# Meeting Asp58: a nanobody on a YgiT-type zinc finger domain, substitution by substitution

Asp58 is the residue to look at first. It is an acid on a helix of the target, a YgiT-type zinc finger domain-containing protein from Clostridia, and the same site offers greasy side chains such as Leu22, Phe24 and Leu61. A binder here has to satisfy a charge and cover oily surface at once.

Target sequence: MKNDQSICPVCGGTLEEKLIQLDFRYKGRLIVIEGVPAQVCKDCGEQLISARTSKDIDVLLDSDIKPIKQINVPVLPFRHIAQA

Starting nanobody: QVQLVESGGGLVQAGGSLRLSCAASGRTSDIVSMGWFRQAPGKEREIVGAINLGNGIKYYADSVRGRVTISRDYAQNTVYLQMNSLKPEDTAVYYCAADEDPSRLLFTDASGVDYWGQGTQVTVSS

A model of the two together, with the target as the first chain:
């Protein structure tokens, strides 16, 4: 059954249940979590998570679970372009 | 430390709108998430919603879903709460909250809050 929570609070559009990728800084490192359950607005892109999902992520971050993979992230100097 | 200062509270008629602001100052670089709580007379302080300042992911309590929006001005370390379709039961002191726990995506209850603002009164008349 669908409820009022399928309406985007930002734009009034339609929220869809999706698994998303979240990236954020954790203790100074860029961390990526795949497969996070979220509501995503198909009209404006707003992303919402439930309280349960947020707490599950907290447990994951505090655990000893090892990363499934590592990615290389380029670090670009803004001033490099200006000095060329 | 971090200081949080709310503004924008006041008296509004039912069905009206208000926008609250929370400015963060001090050592703000370690703040992970910010958000809003409220406390009605004689009730426990309850969450309204939260935003992660890095990635923008948000949480809203069911009691306010569809009527409130949290947004952020990254350049000014300011978080906003836009409230629409206000009801008398929304009458409360609204508190800005912030969390510095790097092991947490965002708070969903008061146990994750490291800093509180002084509060701003919102009164919704019928």
């Amino acid at each position: 059954m669908k409820n009022d929570q399928s309406i985007c609070p930002v734009c009034g559009g339609t929220l869809e249940e999706k698994l998303i990728q979240l990236d954020f800084r954790y203790k100074g490192r860029l961390i990526v979590i795949e497969g996070v359950p979220a509501q995503v607005c198909k009209d404006c892109g707003e992303q919402l998570i439930s309280a349960r999902t947020s707490k599950d992520i907290d447990v994951l971050l505090d655990s000893d679970i090892k990363p499934i993979k590592q990615i290389n992230v380029p670090v670009l100097p803004f001033r490099h372009i200006a000095q060329a | 430390q971090v200081q949080l200062v709310e503004s924008g509270g006041g008296l509004v008629q039912a069905g009206g709108s208000l926008r609250l602001s929370c400015a963060a100052s001090g050592r703000t670089s370690d703040i992970v998430s910010m958000g809003w709580f409220r406390q009605a007379p004689g009730k426990e302080r309850e969450i309204v919603g939260a935003i992660n300042l890095g990635n923008g992911i948000k949480y809203y309590a069911d009691s306010v879903r569809g009527r409130v929006t949290i947004s952020r001005d990254y350049a000014q370390n300011t978080v906003y709460l836009q409230m629409n379709s206000l009801k008398p039961e929304d009458t409360a002191v609204y508190y800005c909250a912030a969390d510095e726990d790097p092991s947490r995506l965002l708070f969903t209850d008061a146990s994750g809050v490291d800093y509180w603002g002084q509060g701003t009164q919102v009164t919704v008349s019928s």

Numbers run sequentially along each chain, not by an antibody scheme, so the target's Asp58 and the nanobody's Lys58 are different residues. Every structure and every effect on binding described here was computed by a model, not measured in a laboratory.

In the starting model, CDR3 covered the helix. Arg104 lay against target Asp58, Leu105 covered target Leu22, Phe24 and Ile57, and Asp109 formed a salt bridge with target Lys55. CDR2 ran beside a target strand, where Lys58 paired backbone to backbone with Gln47 and Ile49 and made a salt bridge with Glu46. Framework residues Tyr60, Arg65 and Thr69 reached target residues Gln5, Pro9 and Val10.

## CDR2 beside the Glu46 to Ala51 stretch

The first mutant carried Y59I + R104G + L106P, one substitution in CDR2 and two in CDR3. Together they were predicted to be damaging. In the incumbent, Tyr59 sat on target Ser50 and Ala51, Arg104 touched Asp58, and the backbone of Leu106 hydrogen-bonded to Ser54. The model could not place the mutant reliably, so its new contacts cannot be read, and the blame cannot be divided among the three.

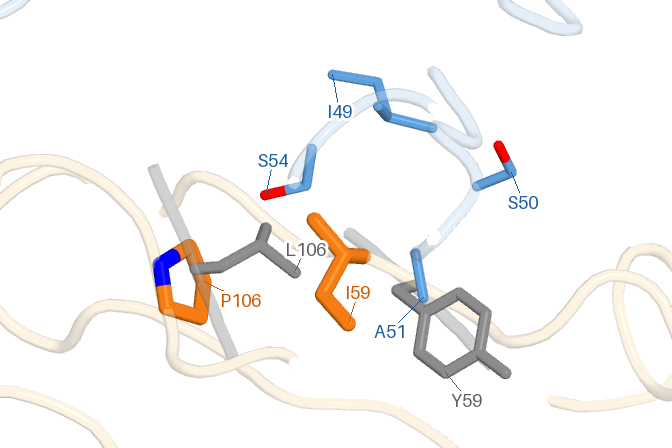
Y59I and L106P near target residues Ser50, Ala51 and Ser54, with the old side chains in gray, the new ones in orange and the target in blue. These views use one predicted model apiece and draw its polar contacts as dashes; only those that persist from model to model count as bonds in the text.

I57V + K58M changed two neighbors in CDR2. The pair was predicted to be advantageous. Val57 kept its contact with target Gln47, Leu48 and Ile49 but let go of Leu22. Met58 gave up the salt bridge with Glu46, kept the backbone pairing, and now touched Val10 and Leu48 as well as Glu46. A likely reason is that an uncharged, greasy side chain suits Val10 and Leu48 better than lysine does, though the two substitutions were never separated. Both were carried forward.

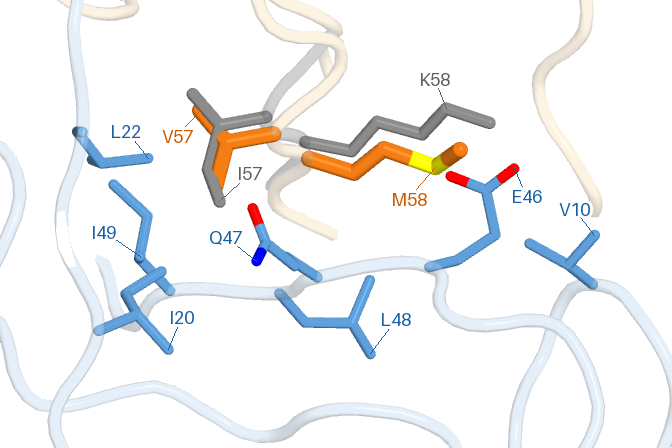
I57V and K58M beside target residues Val10, Glu46, Gln47, Leu48 and Ile49.

S103T, in CDR3, was tried next, alone. It was predicted to be tolerated, with binding about the same, and the incumbent stayed. Serine and threonine both rested against target Tyr26. Arg104 lost its contact with Asp58 in this model, apparently at little cost. The two residues share a hydroxyl and differ little in size, which probably explains the even result.

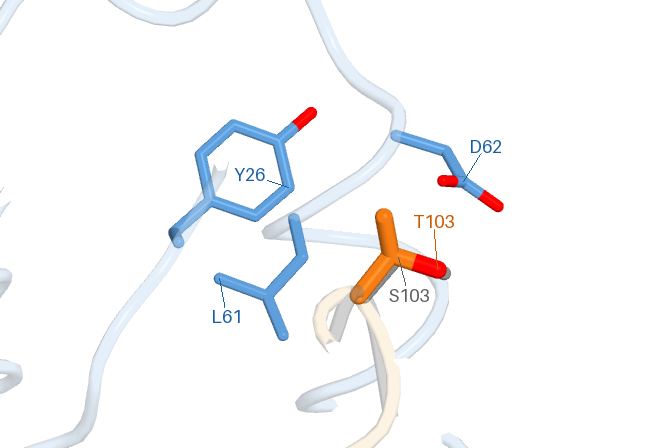
S103T near target residues Tyr26, Leu61 and Asp62.

Y59F removed a single hydroxyl from the CDR2 tyrosine. The predicted effect was neutral, so the incumbent was kept. Phe59 covered target Ser50 and Ala51 just as Tyr59 had, which suggests that the aromatic ring matters here and the hydroxyl does not.

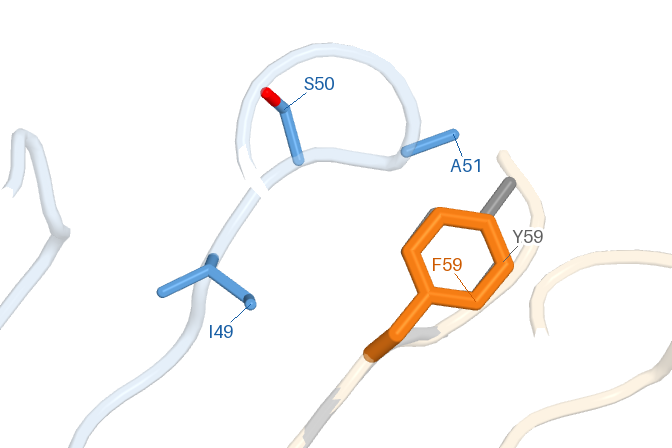
Y59F over target residues Ile49, Ser50 and Ala51.

N55Y + Y59F put that same phenylalanine together with a larger residue at CDR2 position 55. The mutant carried a predicted loss and was dropped. Since Y59F alone had been neutral, N55Y is the likely source. Yet the contacts do not show why: Asn55 had hydrogen-bonded to the backbone of target Asp23, and Tyr55 kept that bond, added one to the Asp23 side chain, and touched Leu22 too.

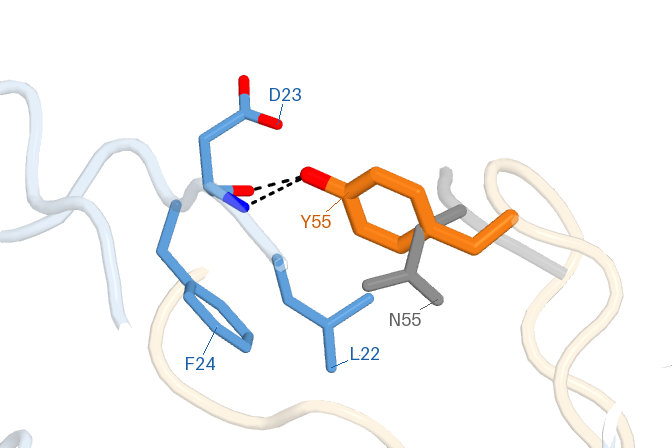
N55Y near target residues Leu22, Asp23 and Phe24.

## CDR3 over Phe24 and Asp58

L105S replaced a large greasy residue in CDR3 with a small polar one. This single substitution brought a large predicted gain. Leu105 had covered target Leu22 and Ile57, while its backbone hydrogen-bonded to Asp58. Ser105 kept the backbone bond, added a side-chain hydrogen bond to Asp58, and lay against Phe24. In CDR2, Asn55 and Val57 now both touched Leu22, while Arg104 lost its firm contact with Asp58. The plainest inference is that a small hydroxyl suits an acid better than an oily side chain does. L105S joined the incumbent.

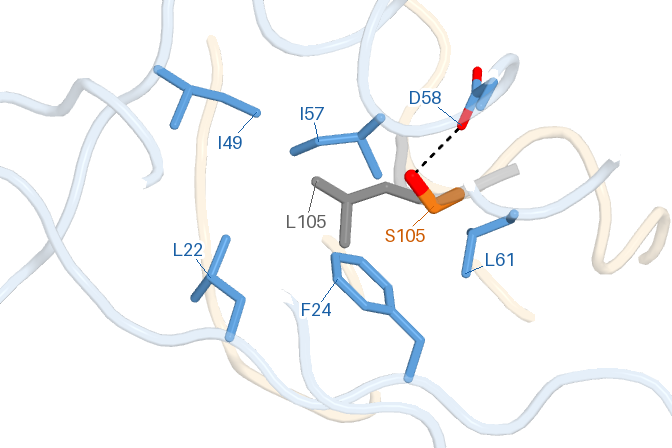
L105S near target residues Leu22, Phe24, Ile57, Asp58 and Leu61.

Y59P + P102T + T108V spread three substitutions over CDR2 and CDR3. The combination was predicted to be severely damaging. The incumbent's Tyr59 and Thr108 both met target Ala51, and Pro102 touched Tyr26. No trustworthy placement came out for the mutant, so the contacts explain nothing here, and none of the three can be singled out.

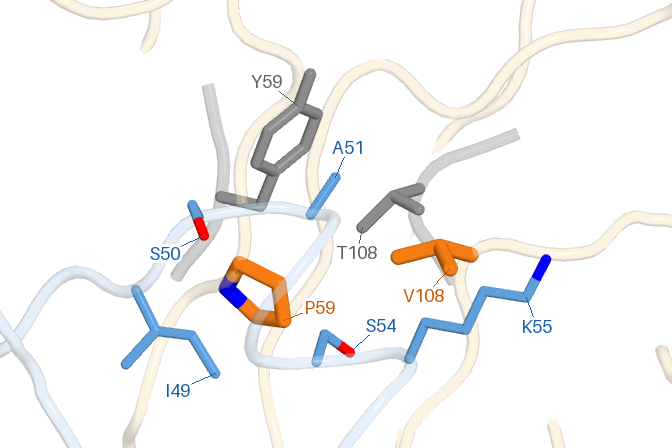
Y59P and T108V near target residues Ser50, Ala51, Ser54 and Lys55.

S103N + S105P + L106R altered three consecutive substitution sites in CDR3 except Arg104, which stayed as it was. A large predicted loss followed. Asn103 gained a firmer hold on target Tyr26, but Pro105 and Arg106 had no lasting contact with the target. Gone were Ser105's bonds to Asp58, Leu106's contact with Ile49 and its backbone bond to Ser54, and the salt bridge from Asp109 to Lys55. Part of the cause may be that proline has no hydroxyl to offer Asp58.

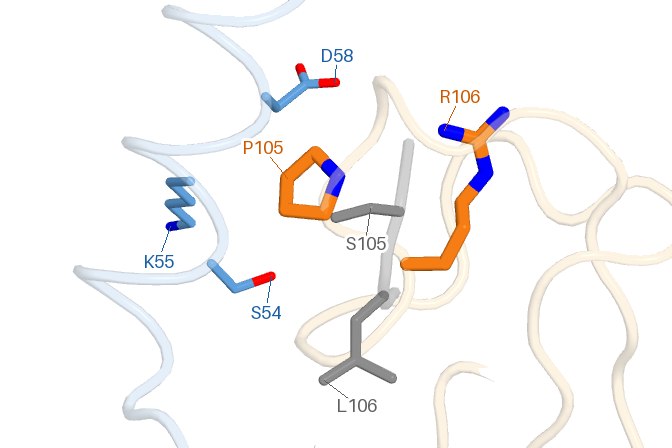
S105P and L106R near target residues Ser54, Lys55 and Asp58, with the old binder laid onto the new pose.

Y59R + P102I + R104K mixed one CDR2 substitution with two in CDR3. The mutant was predicted to bind far worse. Ile102 actually reached more greasy surface, touching target Phe24, Tyr26 and Leu61. Against that, Arg59 kept Ala51 but lost Ser50, and Lys104 lost even the faint touch Arg104 had on Asp58. Met58, Ser105 and Thr108 also lost their contacts with Leu48, Phe24 and Ala51. A charged, flexible arginine is probably a poor stand-in for an aromatic ring at position 59, but the trial does not isolate it.

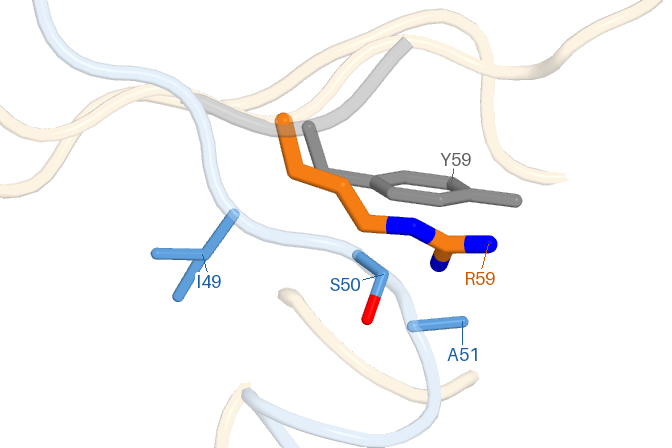
Y59R near target residues Ile49, Ser50 and Ala51.

## Met58 on the strand, Asp109 on the helix

M58L + D109K touched both ends of the interface. Its predicted effect was strongly damaging. Leu58 kept the backbone pairing and target Glu46 but no longer reached Val10 or Leu48. Lys109 lost the salt bridge with target Lys55, and like charges repel, which may account for part of the loss. New contacts, from Arg104 to Asp58 and from Ser105 to Ser54, did not make up for it.

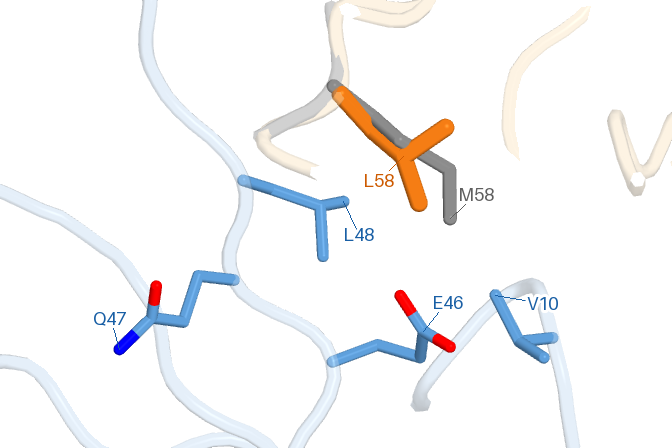
M58L near target residues Val10, Glu46, Gln47 and Leu48.

M58T + S105Y again paired CDR2 with CDR3. Predicted binding fell sharply. Thr58 exchanged the greasy contacts for hydrogen bonds to Glu46 and to the backbone of Gln47. Tyr105 covered target Leu22, Phe24, Ile49 and Ile57 and kept its backbone bond to Asp58, but had no side-chain bond to that acid. Asn55 lost both Leu22 and the Asp23 backbone, and Val57 lost Leu22. The bulk of Tyr105 may have pushed CDR2 aside, though Thr58 could share the blame.

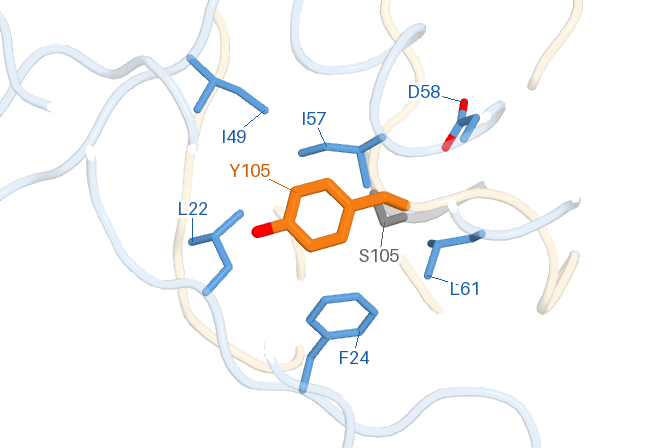
S105Y near target residues Leu22, Phe24, Ile49, Ile57, Asp58 and Leu61.

R104K + S105G + L106Y rewrote three residues in a row in CDR3. Together they were predicted to be highly damaging. Lys104 grazed target Asp58 much as Arg104 had. Gly105 kept only its backbone bond to Asp58, and Tyr106 merely brushed that residue, losing both Ile49 and Ser54. The salt bridge from Asp109 to Lys55 vanished too, as did Met58's contact with Leu48. Glycine has no side chain with which to bond Asp58, a plausible part of the loss.

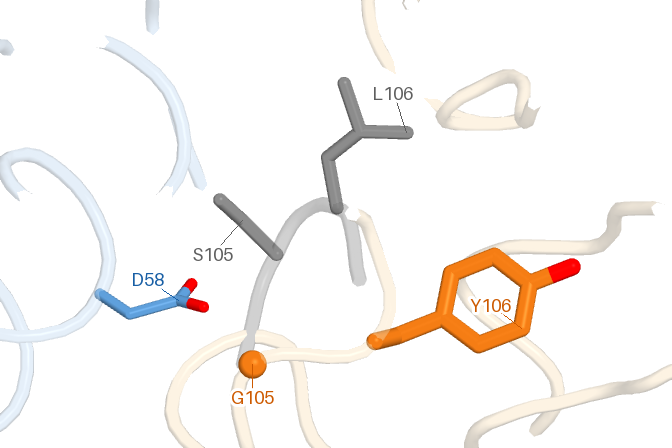
S105G and L106Y near target residue Asp58, with the old binder laid onto the new pose.

Y59R + D109Y combined the arginine seen earlier with a tyrosine at the salt-bridge position. The outcome was another large predicted loss. Tyr59 had covered target Ser50 and Ala51, and Asp109 had paired with Lys55. The mutant could not be placed with confidence, so what replaced those contacts is unknown.

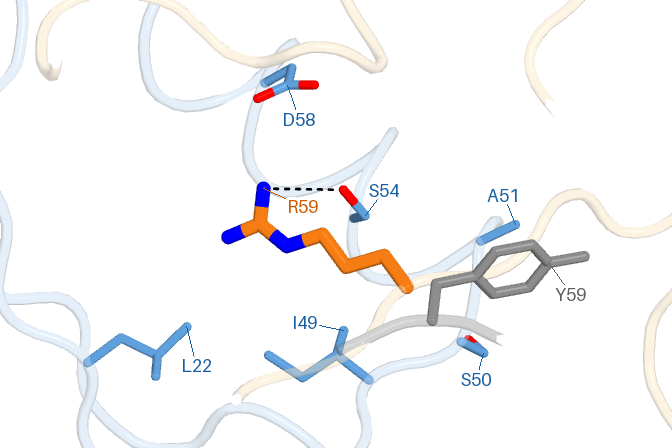
Y59R near target residues Ile49, Ser50, Ala51, Ser54 and Asp58.

## CDR3 from Asp101 to Asp109

S103G + R104S + T108V trimmed two CDR3 side chains and made a third greasier. The combination was predicted to be advantageous. Gly103 only grazed target Tyr26 and Asp58, as Ser103 had done, without the earlier brush with Asp62. Ser104 formed a hydrogen bond with Asp58, and Val108 touched Lys55 as well as Ala51. Nearby, the unchanged Asp101 now met Tyr26 and hydrogen-bonded to the backbone of Lys27 and Gly28. Smaller residues may have let this loop settle closer, but no single substitution can claim the gain. All three were carried forward.

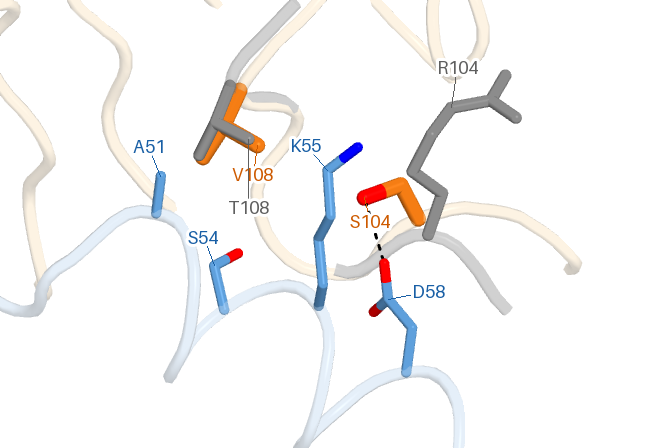
R104S and T108V near target residues Ala51, Ser54, Lys55 and Asp58.

V108Y then enlarged that new valine, on its own. It was predicted to be damaging, and the incumbent stayed. Tyr108 held on to target Ala51 and Lys55 and added Ser54, but Asp109 lost its salt bridge with Lys55. The larger ring may have displaced its neighbor, a poor trade of charge pairing for surface.

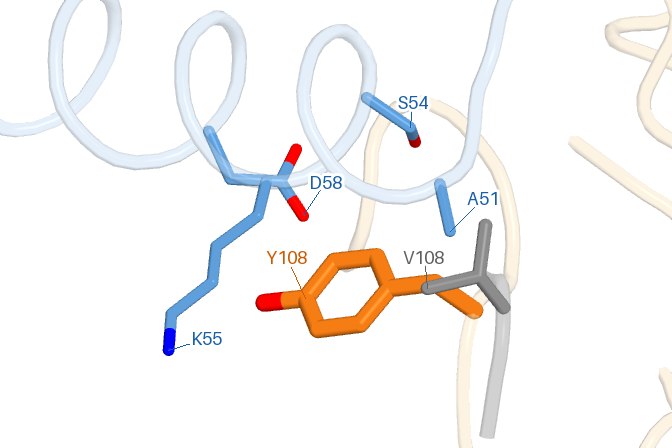
V108Y near target residues Ala51, Ser54, Lys55 and Asp58.

N55T + S105N + D109Y changed one CDR2 residue and two in CDR3. A large loss was predicted. Thr55 kept target Leu22 but not the bond to the Asp23 backbone. Asn105 hydrogen-bonded to Asp58 through its side chain, yet lost Phe24 and the backbone bond. Tyr109 bonded to Lys55 and lay against it, but an uncharged residue cannot form a salt bridge, which may be part of the cost. Val108 also let go of Lys55.

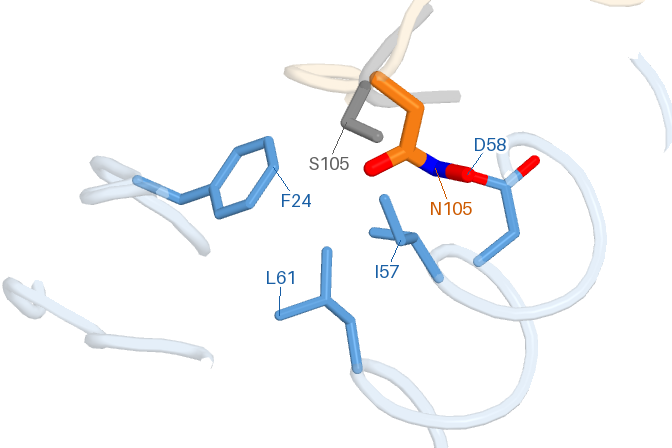
S105N near target residues Phe24, Ile57, Asp58 and Leu61.

## Met58 and Gly103

M58V + G103M exchanged one residue in each loop. The pair was predicted to be severely damaging. Val58 kept the backbone pairing and touched target Glu46 and Leu48, but not Val10, perhaps because it is shorter than methionine. Met103 gained Tyr26 and Asp62. Elsewhere, Val57 lost Leu48 and Arg65 lost a hydrogen bond to Gln5.

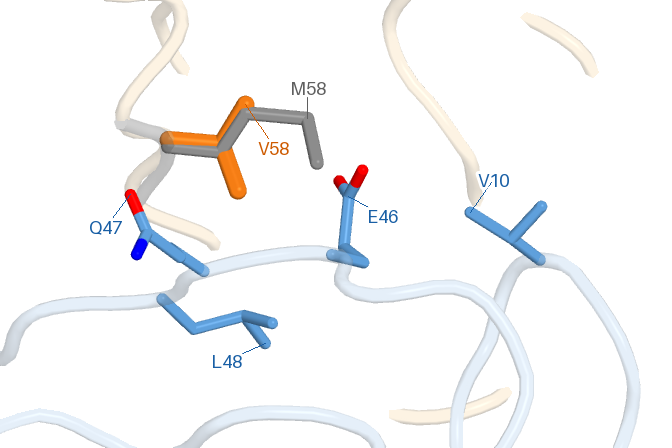
M58V near target residues Val10, Glu46, Gln47 and Leu48.

M58N + G103V revisited the same two positions. Again the predicted loss was large. Asn58 hydrogen-bonded to Glu46 and to the backbone of Gln47 and kept the strand pairing, but gave up Val10. Val103 held nothing on the target steadily. A polar side chain probably suits Val10 poorly, though the share owed to G103V is unknown.

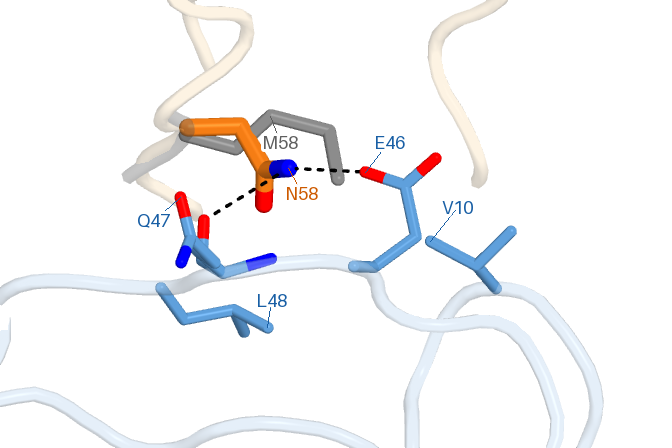
M58N near target residues Val10, Glu46, Gln47 and Leu48.

## The whole interface

The best design was therefore the incumbent left by S103G + R104S + T108V, which also carried I57V + K58M and L105S. It was predicted to bind far better than the starting nanobody, and its modelled interface was a confident one.

Final design: QVQLVESGGGLVQAGGSLRLSCAASGRTSDIVSMGWFRQAPGKEREIVGAINLGNGVMYYADSVRGRVTISRDYAQNTVYLQMNSLKPEDTAVYYCAADEDPGSSLFVDASGVDYWGQGTQVTVSS

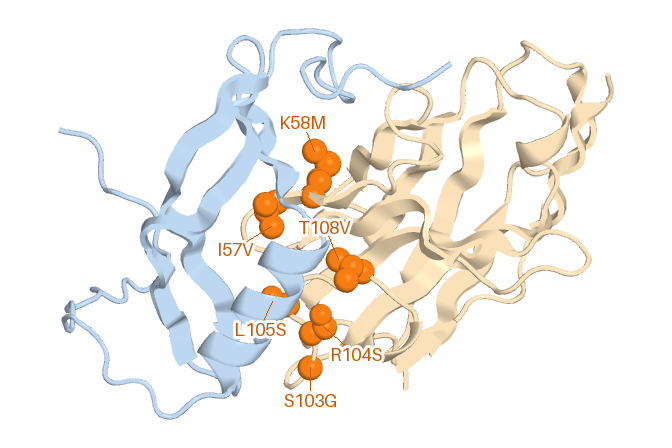
The whole final complex, with the target in pale blue, the binder in pale orange and the side chains that differ from the start as orange spheres.

## What this target wants from a binder

At Asp58, the predictions favor small polar residues. Serine at binder position 105 has the clearest support, since L105S was tested alone. Proline, glycine, tyrosine and asparagine there all came in losing combinations, and asparagine still bonded to Asp58, so a hydrogen bond by itself is not enough. Serine at 104 and glycine at 103 arrived together with Val108, so their separate worth is unknown.

Along the strand, the predictions favor methionine at 58, which reaches Val10 while its backbone pairs with Gln47 and Ile49. Leucine, threonine, valine and asparagine all lost Val10, though each had a partner substitution. Position 59 wants an aromatic ring over Ser50 and Ala51, and tyrosine and phenylalanine were equivalent. Asparagine at 55 is best left alone, as tyrosine there probably hurt.

On the helix, an acid at 109 answers Lys55. Lysine and tyrosine there appeared only in losing mutants. Valine at 108 fits beside Ala51 and Lys55, whereas tyrosine was damaging on its own. Leucine at 106 deserves keeping, with the caution that its replacements were never tested singly. The framework contacts from Tyr60, Arg65 and Thr69 were never varied, so their importance remains an open question.